# Shaping a minibinder's interface with a yippee-like protein

The starting design is an 82-residue helical minibinder that sits against its target, Protein yippee-like from Pentapetalae, mainly through the loop between helices 2 and 3 and the beginning of helix 3. All structures and binding outcomes described here are computed, and none is measured.

Target sequence: MEAQAPAVGPWLYRCFTCRNNVALHDDVISTDFRGYHGRAYLFYRAMNITTGPNEDKQFVTGQYTVADVFCNECKETLGWKYVHASEEEQKYKEGKIILEKAKIVKETW

Starting design: GIKDVIRELLKSKKFKMLIKGLSEEEPDASAMDIIGYIKVFLKRRGFDSSDLIKKIEDKIKNEDSSKKKAKLILEVLYEEIR

Backbone model:
């Protein structure tokens, strides 16, 4: 797939398994996170996903409530949503979504 | 001065944990959190971090490895206290 001129649609992230659209590149907050399967991207939001039950987690940065994020087509686990962050300096993560790089592919429209 | 505050930062248990988490590629680890911690740490002690953060960001922006980012962040901080 060749690169498109700037006037075409945005870059997307798709589920690696089934190619369902799951996020826009414009919604990336940071590409500098870690997940369970390597590099992870923090997003303002995702699309075409479902969330699992809230789970308490202890991460290196503190205590959280998270929910697994799944592709709504193929049900592949893609990452997690930060539901609640106990530490004040981590509150910016609340409502935001981690998608694992190994679980997504970046493509043009 | 700012050098003494940066020395205090480098001894902080919280800062060491964040650096170690990024270096060891632990889930949830990020350079973004380390930068945020530095900003708050300096601000609470009356220091502007803008120049320091710019140096850190410039140093790591083209680096893809979390382990190397952790080393580069430390390198900038140690240079500041020399």
């Amino acid at each position: 797939m060749e690169a498109q001129a700037p006037a075409v649609g945005p870059w997307l992230y798709r589920c690696f398994t089934c190619r369902n659209n799951v996020a826009l590149h414009d919604d990336v907050i940071s590409t500098d996170f870690r997940g369970y399967h390597g590099r992870a991207y923090l997003f303002y939001r995702a699309m075409n996903i479902t969330t699992g039950p809230n789970e308490d987690k202890q991460f290196v940065t503190g205590q959280y409530t998270v929910a697994d994020v799944f592709c709504n087509e193929c049900k592949e686990t893609l990452g997690w949503k930060y539901v609640h962050a106990s530490e004040e300096e981590q509150k910016y993560k609340e409502g935001k979504i981690i998608l694992e790089k190994a679980k997504i592919v970046k493509e043009t429209w | 001065g700012i050098k003494d505050v940066i020395r205090e930062l480098l001894k902080s248990k919280k800062f060491k944990m964040l650096i170690k988490g990024l270096s060891e590629e632990e889930p949830d680890a990020s350079a973004m959190d380390i930068i945020g911690y530095i900003k708050v740490f300096l601000k609470r002690r009356g220091f502007d971090s803008s120049d320091l953060i710019k140096k850190i960001e410039d140093k790591i922006k083209n680096e893809d490895s979390s382990k190397k980012k952790a080393k580069l962040i430390l390198e900038v901080l140690y240079e500041e206290i020399r």

In the binder's loop, D28 and A29 form backbone hydrogen bonds with target R34. Binder D28 also hydrogen-bonds to target T61 and Y82 and forms a salt bridge with target K93. On helix 3, binder M32 rests against target I29, F33 and Y92, while binder D33 meets target T61, Y92 and K93. Helices 2 and 5 supply flanking contacts. Each round makes its replacements in the best design so far.

## Round 1: A31N

With A31N, the design ranks about level with the start. At the head of helix 3, alanine only grazes target D32. Asparagine lies against it, and binder S30 gains a hydrogen bond to that residue's backbone. The added contacts bring no evident benefit, and the starting design stays.

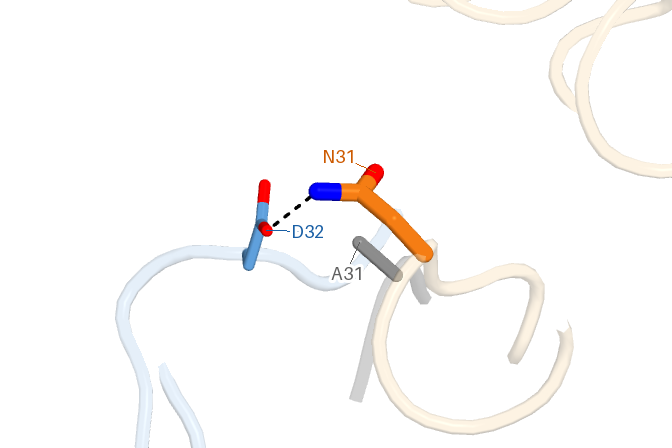
A31N beside target D32, with the old side chain in gray, the new one in orange and the target in blue. These views use one predicted model apiece and draw its polar contacts as dashes; the discussion ignores those that don't recur across predictions.

## Round 2: A31P

A31P ranks far higher and becomes the best design so far. Proline settles against target D32, and binder S30 again bonds to that residue's backbone. Since asparagine makes these contacts too, they cannot alone explain the gain. Proline restricts its own backbone and suits the first turn of a helix, so it may hold this junction in a shape that fits the target.

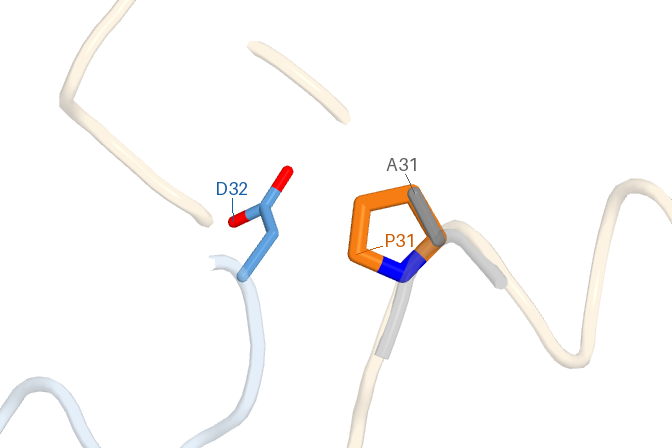
A31P next to target D32.

## Round 3: M17R/E25D/A29H

Predicted affinity falls sharply with M17R/E25D/A29H, and the set is dropped. Beforehand, binder M17 skims target V60, while binder E25 and A29 lie against target R34. The variant cannot be placed reliably on the target, so its contacts are unknown. A bulky histidine might disturb the loop's backbone pairing, but no single replacement can be blamed.

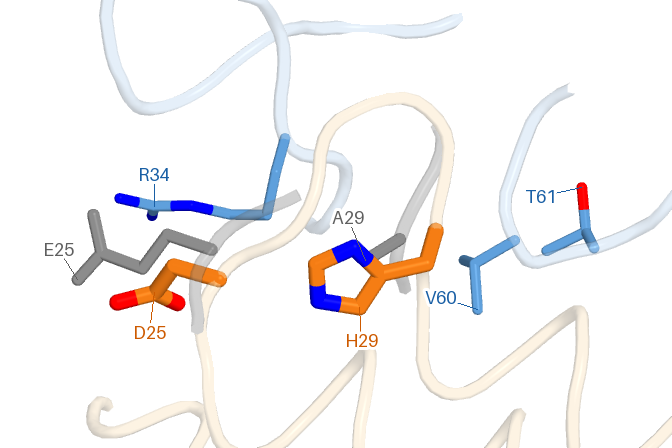
A29H and E25D with target R34, V60 and T61.

## Round 4: K16Q/P31A/D33S

K16Q/P31A/D33S ranks lower and is not kept. Binder position 16 makes no lasting contact in either form. Binder A31 largely withdraws from target D32, and binder S30 loses its bond there. At position 33, serine exchanges the salt bridge with target K93 for a hydrogen bond and also reaches target Q90. Undoing the favorable proline is the likeliest cause of the decline, leaving serine's effect unclear.

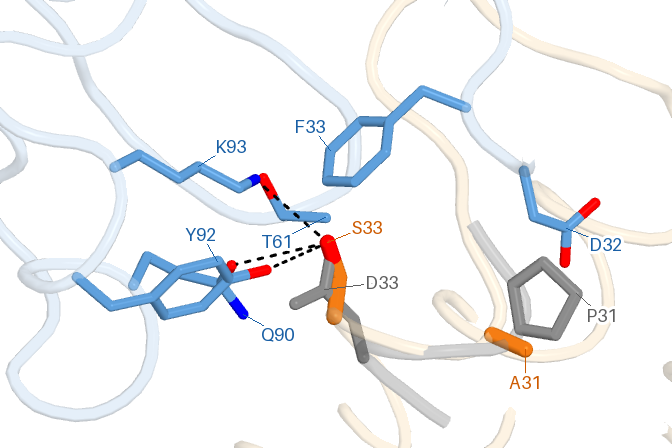
D33S and P31A among target D32, Q90, Y92 and K93.

## Round 5: D33S/V40L

Predicted affinity rises with D33S/V40L, and both replacements are carried forward. Binder S33 hydrogen-bonds to target Q90, Y92 and K93. Farther along helix 3, L40 reaches target E88 and E89, where valine has no persistent contact. Target E89 also gains contact with binder Y37 and a salt bridge with binder K14.

A small polar residue may let the helix settle against the target while the longer leucine covers the glutamates' hydrocarbon stems. Their separate contributions are unresolved.

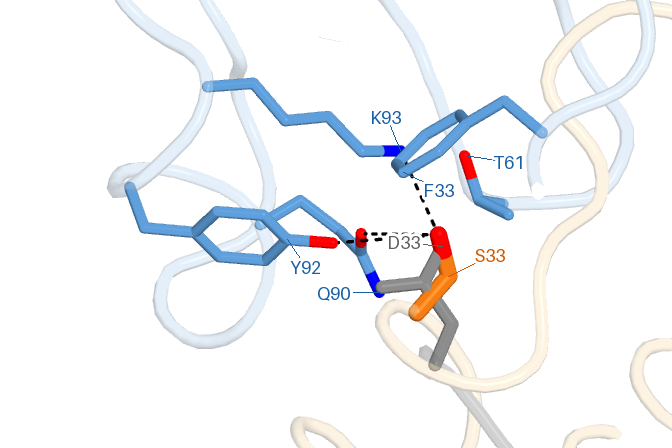
D33S with target F33, T61, Q90, Y92 and K93.

## Round 6: P31A/M32D/S66P

The P31A/M32D/S66P variant ranks far lower and is discarded. Binder M32 nestles among target I29, S30, F33 and Y92. Aspartate trades that packing for a hydrogen bond to target S30 and brings a negative charge near target D32. Lost hydrophobic contact and repulsion are plausible costs, although the binder also gives up P31 and the hydrogen bond from its S66 to target R34.

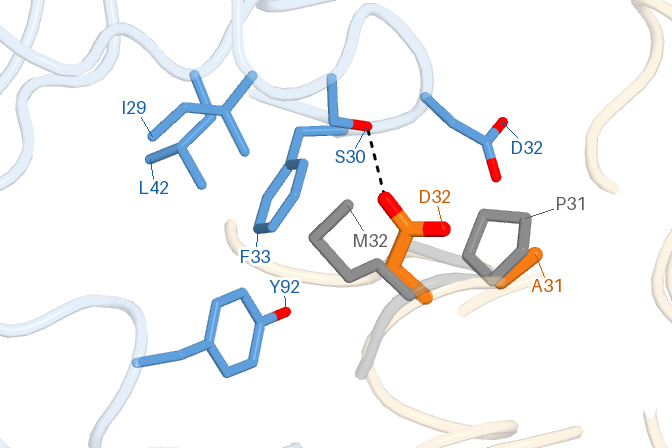
M32D and P31A with target I29, S30, D32, F33 and Y92.

## Round 7: M17K/G36A/K39R

M17K/G36A/K39R ranks higher, giving a new best design so far. On helix 2, binder K17 lies against target V60 as methionine does, and binder position 39 still has no stable partner. The visible change is on helix 3, where A36 presses against target E89, which glycine scarcely reaches. Alanine may fill a small gap and steady the helix, but the gain belongs to the set as a whole.

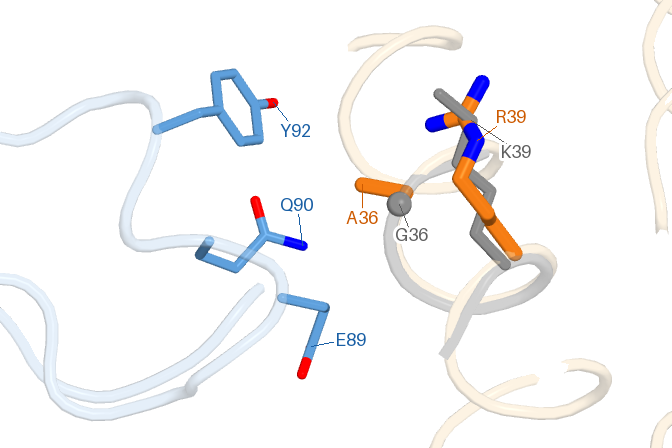
G36A and K39R with target E89, Q90 and Y92.

## Round 8: E26D

E26D leaves predicted affinity essentially unchanged and is not adopted. Glutamate at this binder loop position only brushes target R34 and V60, whereas aspartate rests on V60. The charge is preserved, and the closer contact appears to matter little.

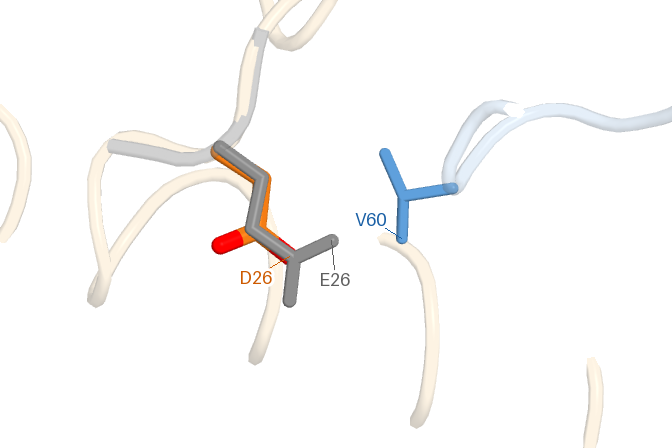
E26D beside target V60.

## Round 9: E26F/P31G/M32I

With E26F/P31G/M32I, predicted affinity falls, so the best design so far stands. Binder F26 leans on target V60, but G31 nearly loses target D32, and binder I32 retains only glancing contact with target S30 and Y92. Glycine probably loosens the start of helix 3, while isoleucine, branched near the backbone, may lack methionine's reach despite being hydrophobic.

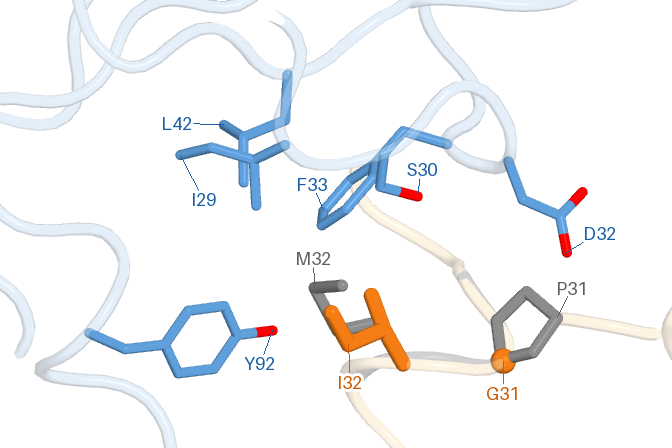
M32I and P31G among target I29, S30, D32, F33 and Y92.

## Round 10: E26F/S66A

E26F/S66A ranks about the same and is set aside. Binder F26 again meets target V60. On helix 5, A66 loses serine's hydrogen bond to target R34, while binder E25 gains a salt bridge to that arginine, so the bond seems dispensable or compensated. The tolerance of phenylalanine here points to binder positions 31 and 32 as the source of round 9's decline.

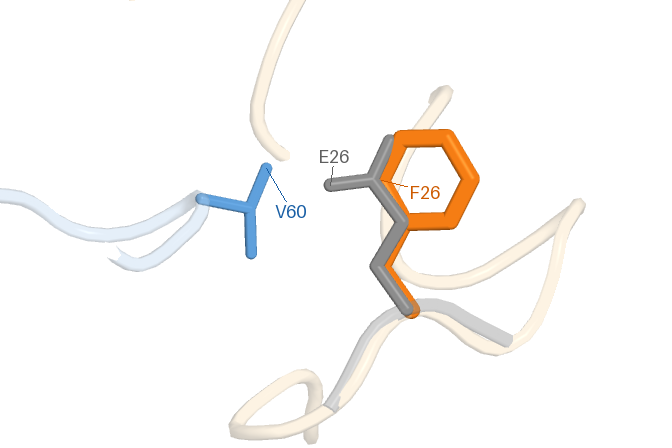
E26F next to target V60.

## Round 11: M32V/L40K/S66E

Predicted affinity falls steeply for M32V/L40K/S66E, which is rejected. Binder V32 keeps target F33 and Y92 but no longer reaches target I29 or S30. Binder K40 forms a salt bridge with target E89 while losing target E88, and binder E66 touches target R34 without serine's hydrogen bond. Reduced packing along helix 3 may outweigh the new charge pairing, though the effects cannot be separated.

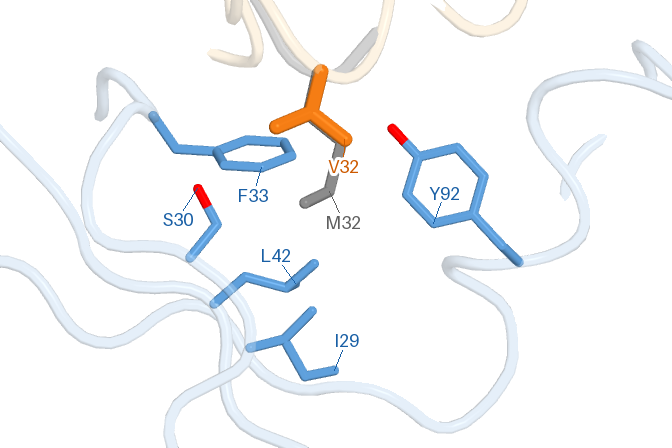
M32V with target I29, S30, F33, L42 and Y92.

## Round 12: P27W/S30Y/S33Q

P27W/S30Y/S33Q ranks far lower and goes no further. In the best design so far, binder P27 lies on target G35 and Y36, binder S30 lies on target F33, and binder S33 bonds to target Q90, Y92 and K93. No trustworthy bound arrangement emerges for the variant. Each replacement adds bulk at the center of the interface, making crowding a reasonable but unconfirmed explanation.

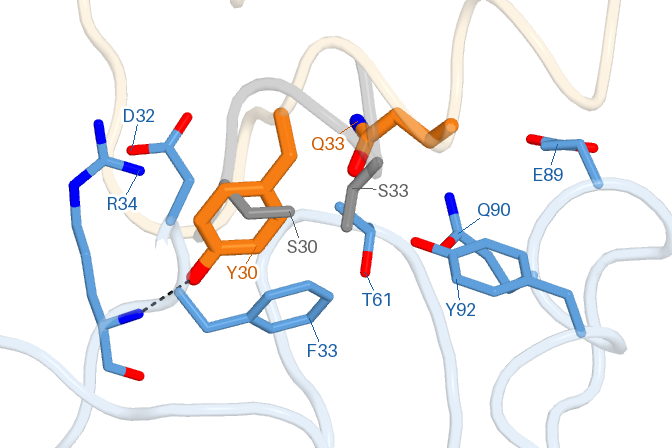
S33Q and S30Y with target F33, R34, Q90 and Y92.

## Round 13: K14E/P27Q/D28N

K14E/P27Q/D28N brings a large fall in predicted affinity and is not retained. Reversing the charge at binder position 14 removes its salt bridges with target E87 and E89. Binder N28 preserves aspartate's hydrogen bonds but not its salt bridge with target K93. Although binder Q27 extends to target F59 and W80, binder S33 and S66 lose hydrogen bonds. Weaker charge complementarity is a likely contributor.

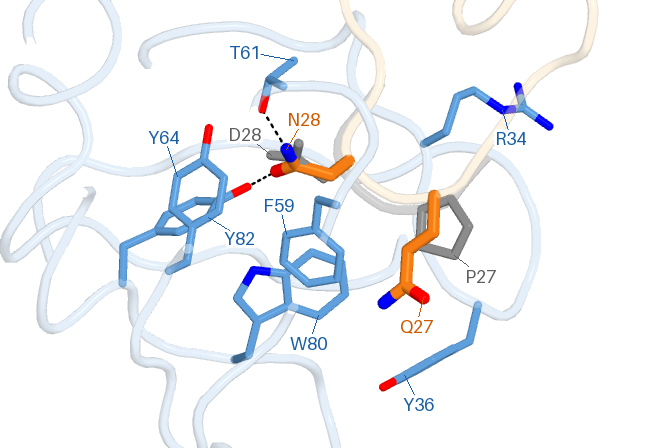
D28N and P27Q among target R34, Y36, F59, T61, W80 and Y82.

## Round 14: P27A

The ranking holds roughly steady with P27A, and proline stays. Alanine maintains the binder loop's contact with target Y36 but loses target G35. Neither that contact nor the ring seems essential here, in contrast to the strong preference for proline over alanine at binder position 31.

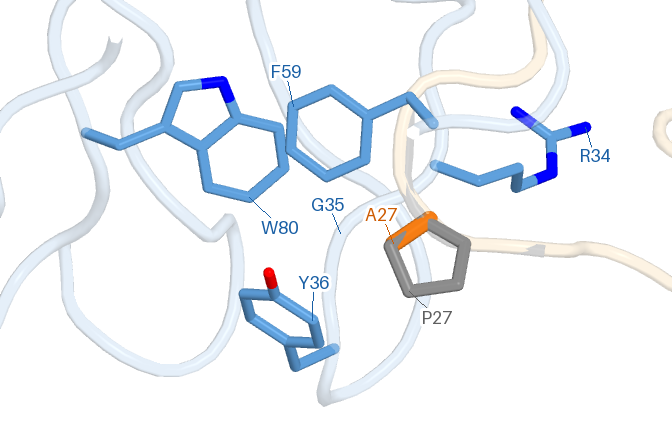
P27A with target R34, G35 and Y36.

## Round 15: D28Q/P31K

The design carrying D28Q/P31K ranks far lower and is dropped. Binder Q28 still bonds to target R34 and Y82, but loses the hydrogen bond to target T61 and the salt bridge with target K93. Binder K31 contacts target D32 without forming a salt bridge, and neighboring contacts thin out. As in round 13, removing the charge at position 28 may be costly, but losing P31 could also explain much of the decline.

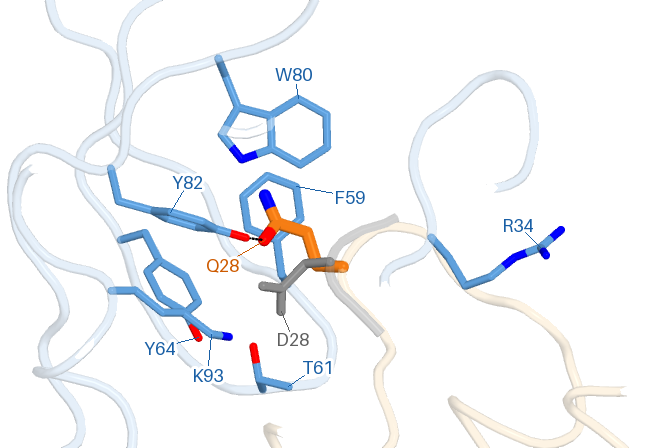
D28Q among target R34, F59, T61, W80, Y82 and K93.

## Round 16: E26L/Y37L

Predicted affinity barely moves with E26L/Y37L, and neither replacement is kept. Binder L26 rests on target V60, as aspartate and phenylalanine do, again without evident benefit. On helix 3, L37 takes over tyrosine's contact with target E89, suggesting that the aromatic ring and hydroxyl are unnecessary.

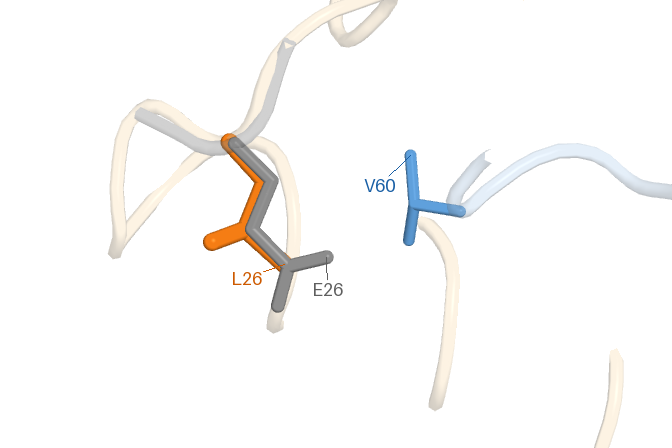
E26L beside target V60.

## Round 17: L18E/M32Q

L18E/M32Q ranks lower, leaving the best design so far unchanged. On helix 2, binder E18 still touches target T61 but places a negative charge close to target E89. Binder Q32 retains target F33 and Y92 while losing target I29 and S30. Repulsion, a polar amide in a largely hydrophobic patch, or both could account for the result.

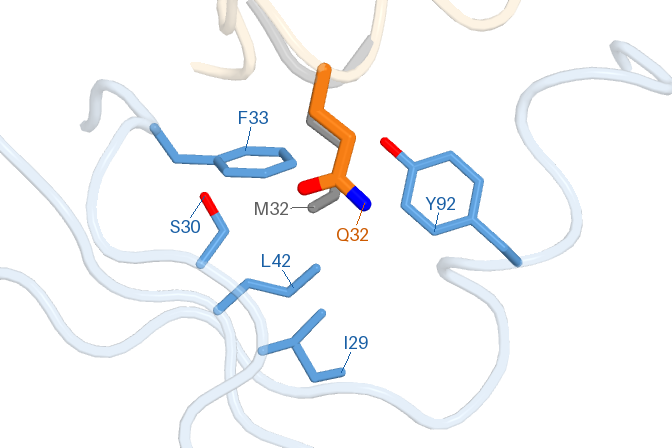
M32Q with target I29, S30, F33, L42 and Y92.

## The final design and what the target favors

The best design overall comes from round 7. It carries M17K/A31P/D33S/G36A/K39R/V40L, ranks far higher than the start and has a confidently predicted interface.

Final design: GIKDVIRELLKSKKFKKLIKGLSEEEPDASPMSIIAYIRLFLKRRGFDSSDLIKKIEDKIKNEDSSKKKAKLILEVLYEEIR

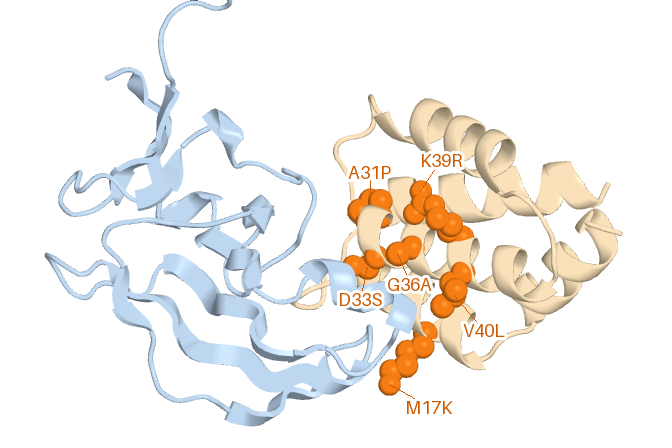
The final complex, with the target in pale blue, the binder in pale orange and side chains that differ from the start as orange spheres.

The predictions favor a binder whose loop pairs with the backbone of target R34 and enters helix 3 through P31, the only replacement shown to help on its own. Nearby, they favor aspartate at binder position 28, meeting target T61, Y82 and K93, and a long, flexible, hydrophobic methionine at position 32, spanning target I29, S30, F33 and Y92. Every alternative tried at these two positions ranks lower, though always alongside other replacements.

Toward the target helix bearing E88 and E89, the favored binder combination is a small hydrogen-bonding serine at 33, alanine at 36 and leucine at 40, again on evidence from grouped replacements. Complementary charges surround this core: binder K14 pairs with target E87 and E89, binder R44 with target E88, binder D64 with target R39, and binder K69 with target D32.

Binder positions 26, 27, 37 and 66 tolerate some variation without predicted gain. The predictions argue against giving up P31, neutralizing D28, putting shorter or polar side chains at 32, enlarging positions 27, 30 and 33 together, and placing acidic residues at binder positions 14, 18 or 32, near the target's own carboxylates.